# Substitutions in a minibinder against a Sphingobacterium acetyltransferase

Target, a GNAT family acetyltransferase from Sphingobacterium (possibly one domain of the protein): MTDWYIEQVFAARTWKLRKEVFSAKGHLSEVMLDGDFEAAHFAAYSGDEVVGILTLLSSEGDYEILYFAVHPDFRKKGAGSALLGYALQFVKTVEGRSLFVRATSEQQHFWIRNGFVMMKESGKPDRLPSSSHCLQRDVENNANHVRYAWQSI

Starting design, an 88-residue minibinder: MRFKRLRDAKTARDVVRYFFPIDESGDASPEVYEEMKEVAEEFIEERRRSGGRRRRELYKMVQLIPSFIYYLYEDEDAYERILAALRR

This is the structural model for those sequences.
Amino acid sequence: MTDWYIEQVFAARTWKLRKEVFSAKGHLSEVMLDGDFEAAHFAAYSGDEVVGILTLLSSEGDYEILYFAVHPDFRKKGAGSALLGYALQFVKTVEGRSLFVRATSEQQHFWIRNGFVMMKESGKPDRLPSSSHCLQRDVENNANHVRYAWQSI
Amino acid sequence: MRFKRLRDAKTARDVVRYFFPIDESGDASPEVYEEMKEVAEEFIEERRRSGGRRRRELYKMVQLIPSFIYYLYEDEDAYERILAALRR
């Protein structure tokens, strides 16, 4: 089902679900980004409730997907793919150079299905000045992540 | 330094240092709500009289306040009114 209501939203509209999915026992300080007000944020709605979120953070035209989540009760109903579609359209509209995500191998099927290609040769360094944007994230997250990029047309 | 009053914040980081303890302790009182609205208006007025770096910093500070109002009190109307005033 791809008939989701999606819109670009202000950062704070994503914070409740972001916290619930990524730091349920913690506080907002654990999931807030330094770049939250420069980033683009998207929400998927069920009625008046935000049930899906996606954040795009950029450096020099390269866009990274962060905090991509769908509320557990709403998964497998197409909200994630709908959010990705809006994110891709946004990057195309602003003439971004790339759109990528760092994801685990467990997530690979989803990203491949949605048109992303695993970047086997990531000889290019990360273009985002990354650690300053993921304020207090543990260092081992990067060790288990592989870069997936949208293949340009 | 711990900030007792939001109006004493000089930077966006000071605004964050004011709000995170309130969130963490659950002390989101009606008094804090009114202070946030009053201070946001004060910062908006100061921004109108400011230039350069100070003007840009005040913009960041004001963006944070209605965002925290929305998060702590679920008050979208206050969020929108403050941001509309900032853009004028």
């Amino acid at each position: 089902m791809t008939d989701w209501y999606i819109e670009q939203v202000f950062a704070a509209r994503t914070w409740k679900l972001r916290k619930e999915v990524f730091s349920a026992k913690g506080h907002l300080s654990e999931v807030m980004l330094d770049g939250d007000f420069e980033a683009a944020h998207f929400a998927a709605y069920s009625g008046d409730e935000v049930v899906g979120i996606l954040t795009l953070l950029s450096s020099e035209g390269d866009y990274e997907i962060l905090y991509f989540a769908v509320h557990p009760d709403f998964r497998k109903k197409g909200a994630g793919s709908a959010l990705l579609g809006y994110a891709l359209q946004f990057v195309k509209t602003v003439e971004g150079r790339s759109l990528f995500v760092r994801a685990t191998s467990e997530q690979q099927h989803f990203w491949i299905r949605n048109g992303f290609v695993m970047m086997k040769e990531s000889g290019k360094p990360d273009r985002l000045p990354s650690s300053s944007h993921c304020l207090q994230r543990d260092v081992e997250n990067n060790a288990n992540h592989v870069r997936y990029a949208w293949q340009s047309i | 330094m711990r900030f007792k009053r939001l109006r004493d914040a000089k930077t966006a980081r000071d605004v964050v240092r004011y709000f995170f303890p309130i969130d963490e302790s659950g002390d989101a009182s009606p008094e804090v709500y009114e202070e946030m609205k009053e201070v946001a208006e004060e910062f908006i007025e100061e921004r109108r009289r400011s230039g350069g770096r100070r003007r840009r910093e005040l913009y960041k500070m004001v963006q944070l306040i209605p965002s925290f109002i929305y998060y702590l009190y679920e008050d979208e109307d206050a969020y929108e009114r403050i941001l509309a005033a900032l853009r004028r």

The site on the target was largely helical. It offered aromatic and aliphatic side chains (Phe10, Ala12, Trp15, His27, Leu28, Met32, Phe37) alongside the basic Arg13, Lys16 and Lys19. The binder met it mainly through helix 3, with further contacts from helices 1 and 4.

All structures and outcomes here were computed predictions, and none came from a bench measurement. Each step was made from the best design so far and compared with it.

## Step 1: glutamine 63 to phenylalanine, glutamate 76 to aspartate

The predicted effect was strongly negative. In helix 3, Gln63 had packed against target Phe37, and the new ring reached target Phe10 as well. In helix 4, the shorter Asp76 kept the salt bridge to target Arg13, while binder Tyr70 gained a hydrogen bond to that arginine. These contacts did not explain the decline.

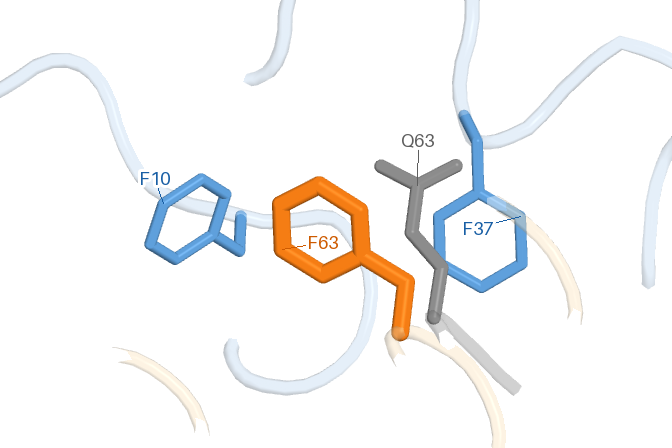
Glutamine 63 to phenylalanine near target Phe10 and Phe37, with the old side chain gray, the new one orange and target residues blue. Only one of the repeated predictions is pictured each time, with dashes for its possible hydrogen bonds; the text goes by what most predictions agree on, which may be fewer bonds.

## Step 2: leucine 64 to alanine, phenylalanine 68 to tryptophan, glutamate 74 to serine, glutamate 76 to aspartate

This set had a large negative predicted effect, and the binder could not be placed reliably. In helix 3, Leu64 had covered target Phe37, and Phe68 had rested on target Trp15, Leu28 and Met32. Shrinking one and enlarging the other may have spoiled the hydrophobic fit. Loop residue Glu74 had only grazed target Lys16, and the acid facing target Arg13 was shortened too.

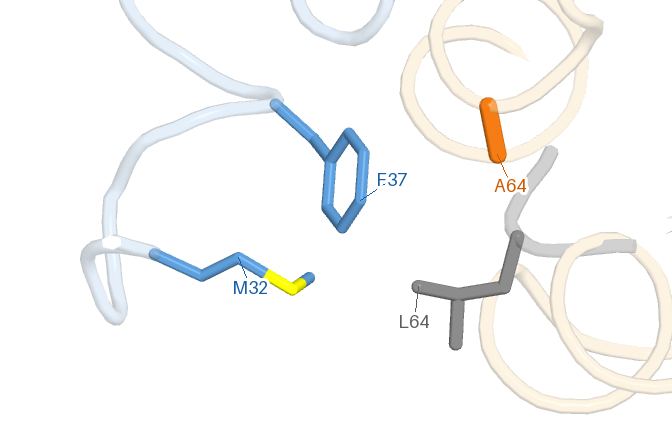
Leucine 64 to alanine, beside target Met32 and Phe37.

## Step 3: aspartate 23 to lysine, glutamine 63 to valine

For this pair, the predicted effect was sharply negative, with no dependable binding position. Asp23, in helix 1, had brushed target His27 and Leu28. Lysine may have been repelled by nearby target Lys19, or the short, branched valine may have failed to replace Gln63 against target Phe37.

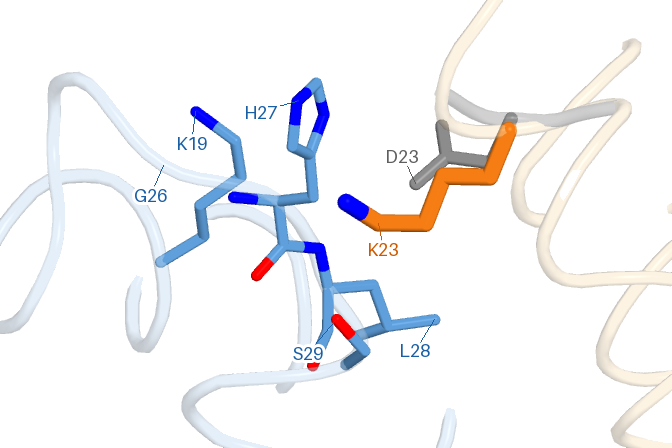
Aspartate 23 to lysine, overlaid on the earlier design's pose, near target Lys19, His27, Leu28 and Ser29.

## Step 4: glutamate 74 to lysine, glutamate 76 to proline

A strongly negative effect was predicted, and the complex became uncertain. Both substitutions removed acids facing basic target residues: Glu74 near Lys16, and Glu76 paired with Arg13. Lysine brought a like charge, and proline could form no salt bridge and constrained the backbone. Either could have contributed.

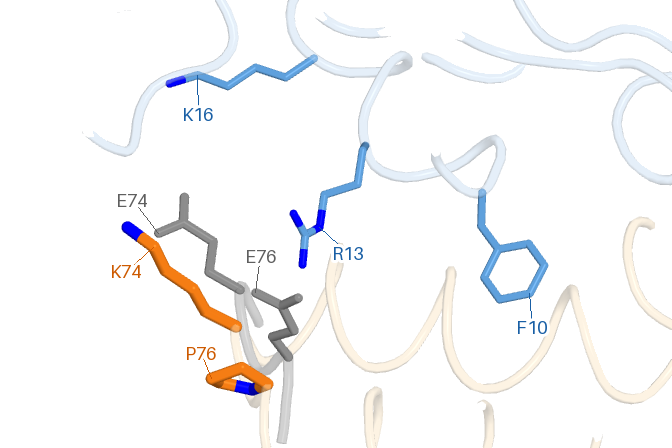
Glutamate 76 to proline and glutamate 74 to lysine, with target Phe10, Arg13 and Lys16.

## Step 5: glutamate 24 to serine, glutamine 63 to valine, phenylalanine 68 to isoleucine, tyrosine 70 to serine

Together these had a heavily negative predicted effect, leaving no trustworthy arrangement. All four shortened side chains that had touched the target: Glu24 of helix 1 at His27, Gln63 at Phe37, Phe68 around Trp15, and Tyr70 across Phe10, Ala12 and Arg13. Removing two rings from helix 3 probably cost considerable packing.

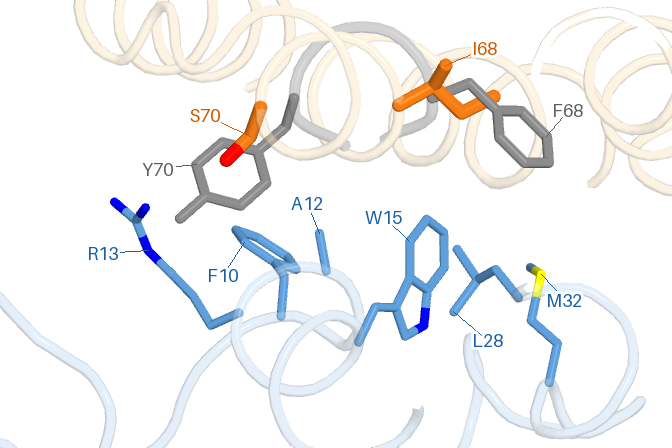
Tyrosine 70 to serine and phenylalanine 68 to isoleucine, with target Phe10, Ala12, Arg13, Trp15, Leu28 and Met32.

## Step 6: tyrosine 70 to tryptophan, glutamate 76 to lysine

The predicted effect was negative by a wide margin, and the binder's placement was unresolved. Both original residues had contacted target Arg13. Lysine replaced its salt-bridge partner with a positive charge, and tryptophan may have been too bulky for the space Tyr70 had filled.

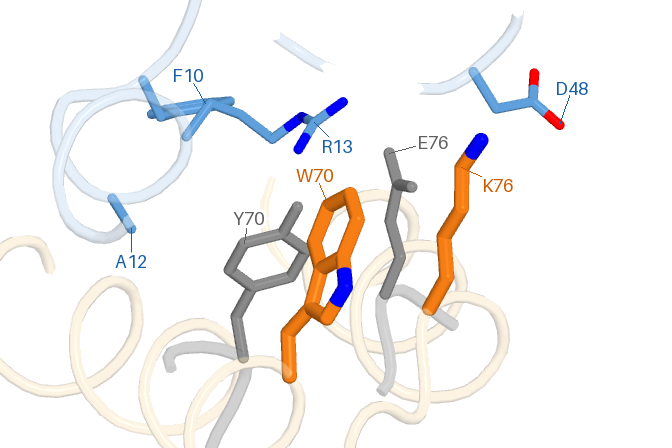
Tyrosine 70 to tryptophan and glutamate 76 to lysine, around target Phe10, Ala12 and Arg13.

## Step 7: glutamine 63 to arginine, tyrosine 70 to alanine

These substitutions gave a large negative predicted effect and no credible docking. Alanine's methyl group was unlikely to replace the Tyr70 ring on target Phe10, Ala12 and Arg13. Arginine also introduced charge where Gln63 had met target Phe37, so the cause was not isolated.

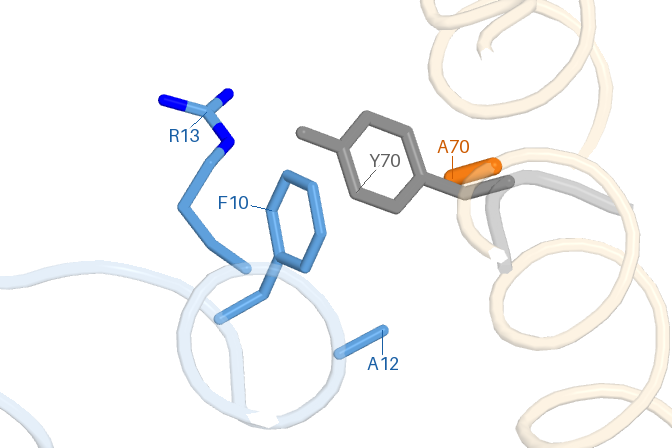
Tyrosine 70 to alanine, facing target Phe10, Ala12 and Arg13.

## Step 8: glutamate 24 to leucine, leucine 64 to lysine, tyrosine 71 to phenylalanine, glutamate 76 to phenylalanine

In prediction, the effect was strongly negative, with the binding geometry in doubt. Lysine put a charge where Leu64 had covered target Phe37, and Phe76 could not pair ionically with target Arg13. Both were plausible liabilities. Helix 3 residue Tyr71, on target Trp15 and Leu28, also lost its hydroxyl, and the residue at target His27 became nonpolar.

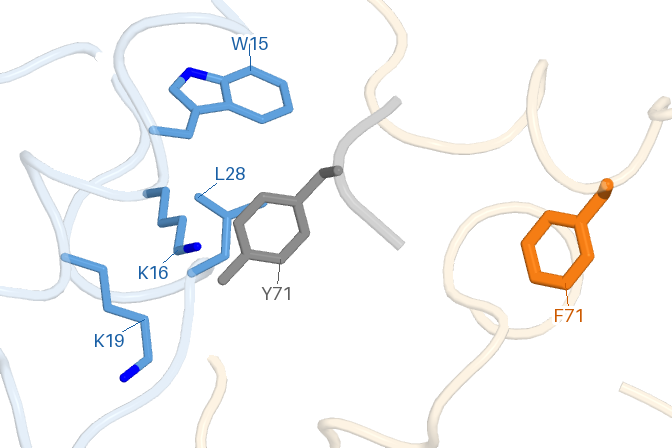
Tyrosine 71 to phenylalanine, overlaid on the earlier design's pose, with target Trp15, Lys16, Lys19 and Leu28.

## Step 9: glutamate 24 to threonine, tyrosine 70 to phenylalanine

The predicted effect was positive, and this became the best design so far. Thr24 still met target His27, and Phe70 still covered target Phe10, Ala12 and Arg13, suggesting that the ring sufficed without a hydroxyl. Binder Tyr71 gained packing on target Lys16, and binder Glu76 on target Phe10. Binder Phe20, in helix 1, traded target Met32 for His27. Neither substitution was tested alone.

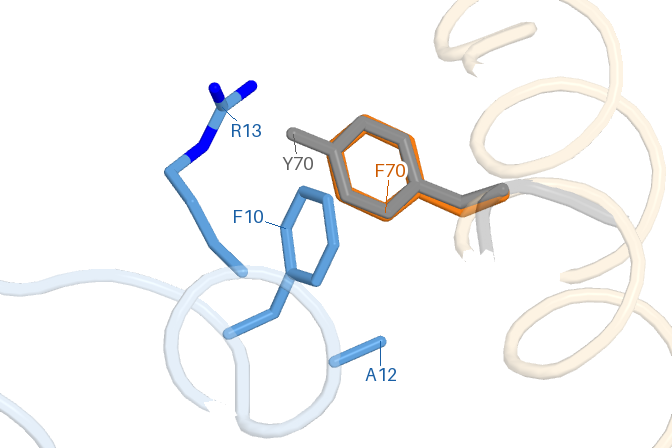
Tyrosine 70 to phenylalanine, against target Phe10, Ala12 and Arg13.

## Step 10: phenylalanine 20 to isoleucine, serine 67 to phenylalanine

A large negative effect was predicted for this pair. Ile20 touched target Ser29, where Phe20 had touched His27. In helix 3, Ser67 had sat against target Trp15 and Phe37, and phenylalanine added target Phe10, Ala11 and Ala12. Despite that reach, the ring may have crowded a tight space, or the loss of Phe20 may have outweighed it.

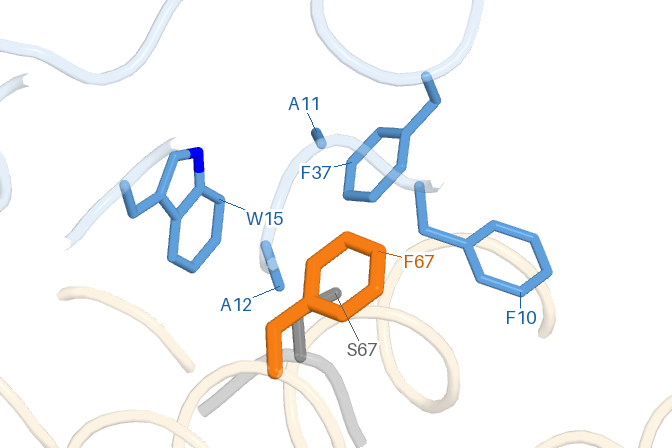
Serine 67 to phenylalanine, among target Phe10, Ala11, Ala12, Trp15 and Phe37.

## Step 11: leucine 64 to tyrosine, leucine 83 to isoleucine

This pair had a positive predicted effect and was carried forward. Tyr64 kept leucine's contact with target Phe37 and extended to Met32, a suitable neighbor because methionine sulfur packs well against aromatic rings. Binder Val16 also reached Met32, while binder Ser67 lost target Phe37. Position 83, in helix 4, had no lasting target contact either way, making tyrosine the likelier, though unproven, contributor.

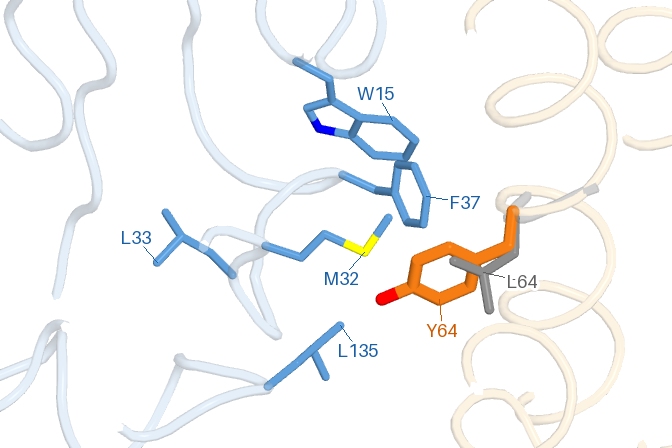
Leucine 64 to tyrosine, with target Trp15, Met32, Leu33 and Phe37.

## Step 12: lysine 60 to arginine, glutamate 76 to alanine

The predicted effect was roughly neutral, and neither substitution was kept. Lys60, in helix 3, had formed a salt bridge with target Asp34 and a hydrogen bond to its backbone; arginine only skimmed that area. Ala76 gave up packing on target Phe10 and the salt bridge to target Arg13. Those ion pairs were apparently dispensable here, which cautioned against blaming earlier declines on losing the Arg13 bridge alone.

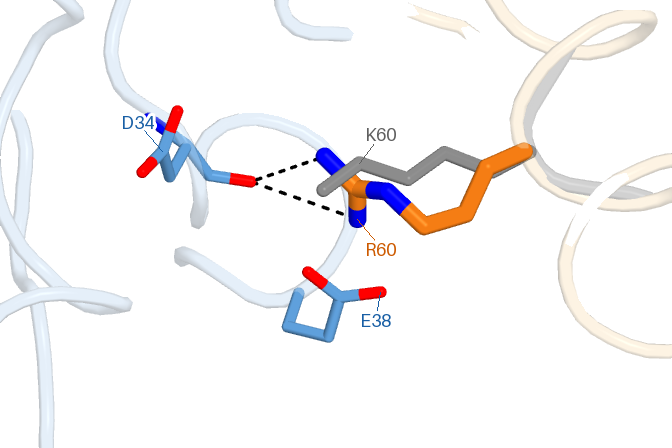
Lysine 60 to arginine, near target Asp34 and Glu38.

## Step 13: valine 16 to lysine, threonine 24 to glutamate, arginine 47 to histidine, arginine 87 to asparagine

Taken together, the predicted effect was positive, and all four entered the best design so far. In helix 1, Val16 had packed on target Met32 and Leu135, whereas lysine only brushed target Met32 and Asp34. The restored Glu24 packed on target His27, which threonine had by then only grazed. Positions 47 (helix 2) and 87 (helix 4) had no stable target contacts.

Binder Asp23 exchanged a hydrogen bond to the target Leu28 backbone for a salt bridge with target Lys19. Binder Phe20 gained target Leu28 and Met32, while binder Phe68 lost Met32. A better-seated helix 1 may explain the gain, but no single substitution could be credited.

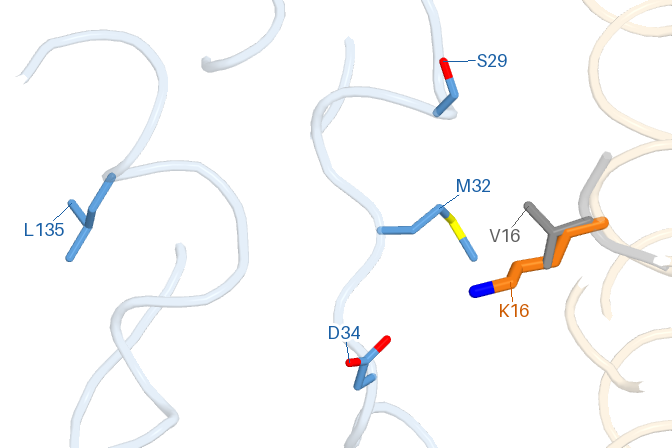
Valine 16 to lysine, near target Ser29, Met32, Asp34 and Leu135.

## Step 14: glutamine 63 to histidine, tyrosine 64 to phenylalanine, phenylalanine 68 to valine, tyrosine 79 to histidine

Here the predicted effect was strongly negative. Phe64 retained target Met32 and Phe37, and His79, in helix 4, retained target Phe10. However, His63 scarcely reached target Phe37, and Val68 lost target Trp15 and Leu28, probably leaving a central gap. Target Lys19 also lost its salt bridge with binder Asp23 and a hydrogen bond from binder Tyr71.

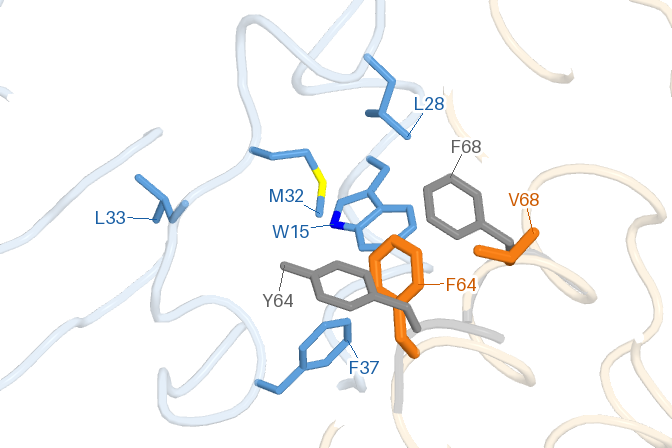
Tyrosine 64 to phenylalanine and phenylalanine 68 to valine, with target Trp15, Leu28, Met32 and Phe37.

## Step 15: aspartate 23 to leucine, phenylalanine 68 to leucine, glutamate 76 to asparagine, tyrosine 79 to tryptophan

The combination had a large negative predicted effect. Leu23 packed on target Leu28 in place of the Lys19 salt bridge. Leu68 only grazed target Trp15 and Leu28, again suggesting that aliphatic side chains filled this spot poorly. Asn76 lost its hold on target Phe10 and Arg13, although Trp79 stayed on Phe10. Binder Phe20, Tyr71 and Glu74 also lost their respective links to target Leu28, Lys19 and Lys16.

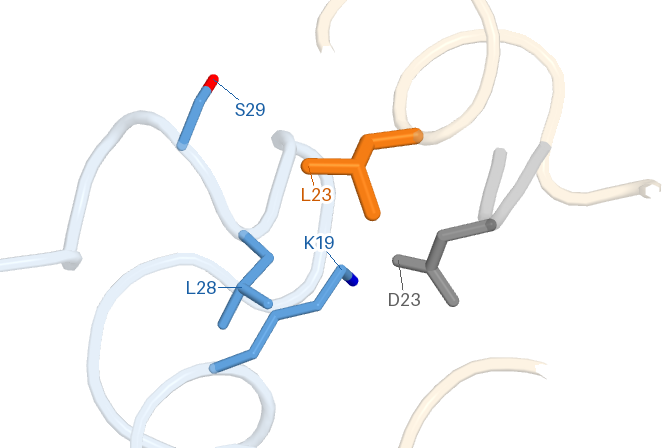
Aspartate 23 to leucine, beside target Lys19, Leu28 and Ser29.

## Step 16: phenylalanine 20 to glutamate, glutamate 24 to asparagine, tyrosine 64 to valine, glutamate 74 to methionine

The predicted effect proved deeply negative. Glu20 only skimmed target Ser29, where the ring had covered Leu28, Ser29 and Met32. Asn24 left target His27, Val64 kept target Phe37 but lost Met32, and Met74 could not maintain the salt bridge to target Lys16. Both polar links to target Lys19 also disappeared. Binder Phe68 regained target Met32, but the combined losses probably dominated.

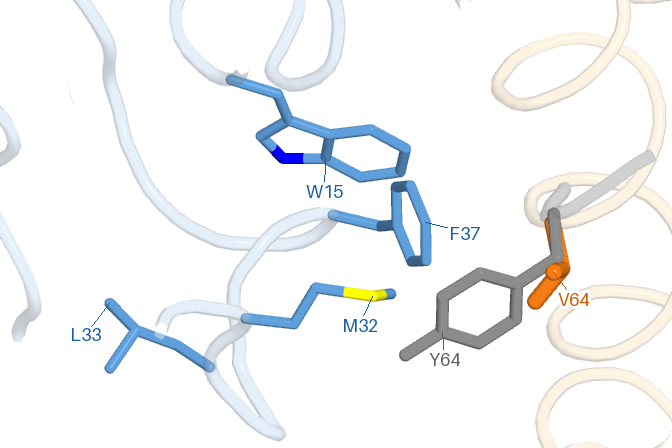
Tyrosine 64 to valine, with target Trp15, Met32, Leu33 and Phe37.

## Step 17: phenylalanine 20 to tyrosine, glutamate 24 to leucine, tyrosine 71 to asparagine, tyrosine 79 to leucine

A strongly negative effect was predicted for this set. Asn71 kept target Leu28 and hydrogen-bonded to the target Ala12 backbone, but lost tyrosine's packing on target Trp15 and Lys16 and its hydrogen bond to Lys19. Tyr20 left target Leu28, Ser29 and Met32 to pack on and hydrogen-bond with His27. Leu24 and Leu79 retained their partners, target His27 and Phe10. Binder Asp23, Phe68 and Phe70 lost target Lys19, Trp15 and Phe10, respectively. The new hydrogen bonds apparently did not repay these losses.

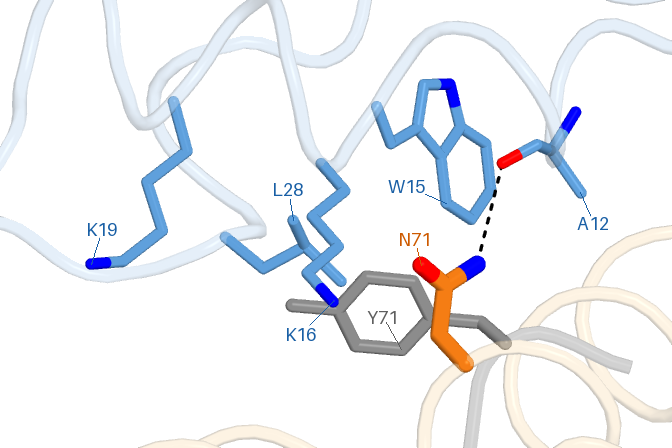
Tyrosine 71 to asparagine, among target Ala12, Trp15, Lys16, Lys19 and Leu28.

## The resulting design

The best design overall came from step 13: MRFKRLRDAKTARDVKRYFFPIDESGDASPEVYEEMKEVAEEFIEEHRRSGGRRRRELYKMVQYIPSFIFYLYEDEDAYERIIAALNR

It differed from the start at Lys16, His47, Tyr64, Phe70, Ile83 and Asn87, with position 24 back to glutamate. Its predicted interface was confident and far better than the starting one.

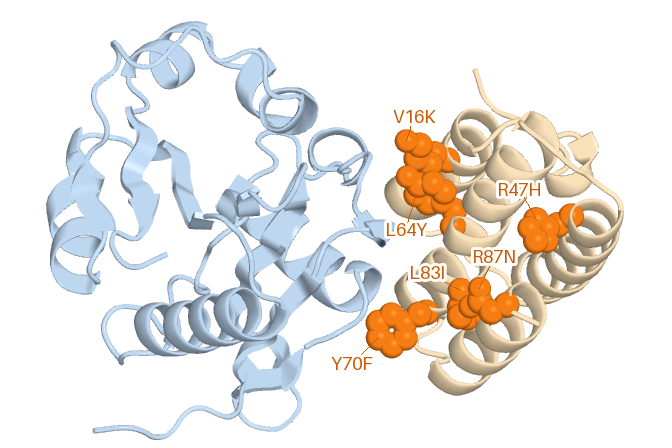
The whole final complex, with the target pale blue, the binder pale orange and side chains that differ from the start as orange spheres.

## What the target wants from a binder

The predictions favored an aromatic face on binder helix 3: Tyr64 on target Met32 and Phe37, Phe68 on target Trp15 and Leu28, and Phe70 on target Phe10, Ala12 and Arg13. Tyr71 combined packing on target Trp15, Lys16 and Leu28 with a hydrogen bond to Lys19. Beside these rings, Gln63 and the small Ser67 met target Phe37. On the flanks, binder Phe20 covered target Leu28, Ser29 and Met32, Glu24 met target His27, and Tyr79 met target Phe10.

They also favored binder acids opposite the target's basic residues: Asp23 for Lys19, Glu74 for Lys16 and, less critically, Glu76 for Arg13.

The predictions disfavored variants that shrank the central rings, put tryptophan at binder position 68 or 70, enlarged Ser67, or placed lysine at 23, 64, 74 or 76. Because substitutions always came in groups, these preferences remained inferences, and additional contacts alone did not reliably signal a better design.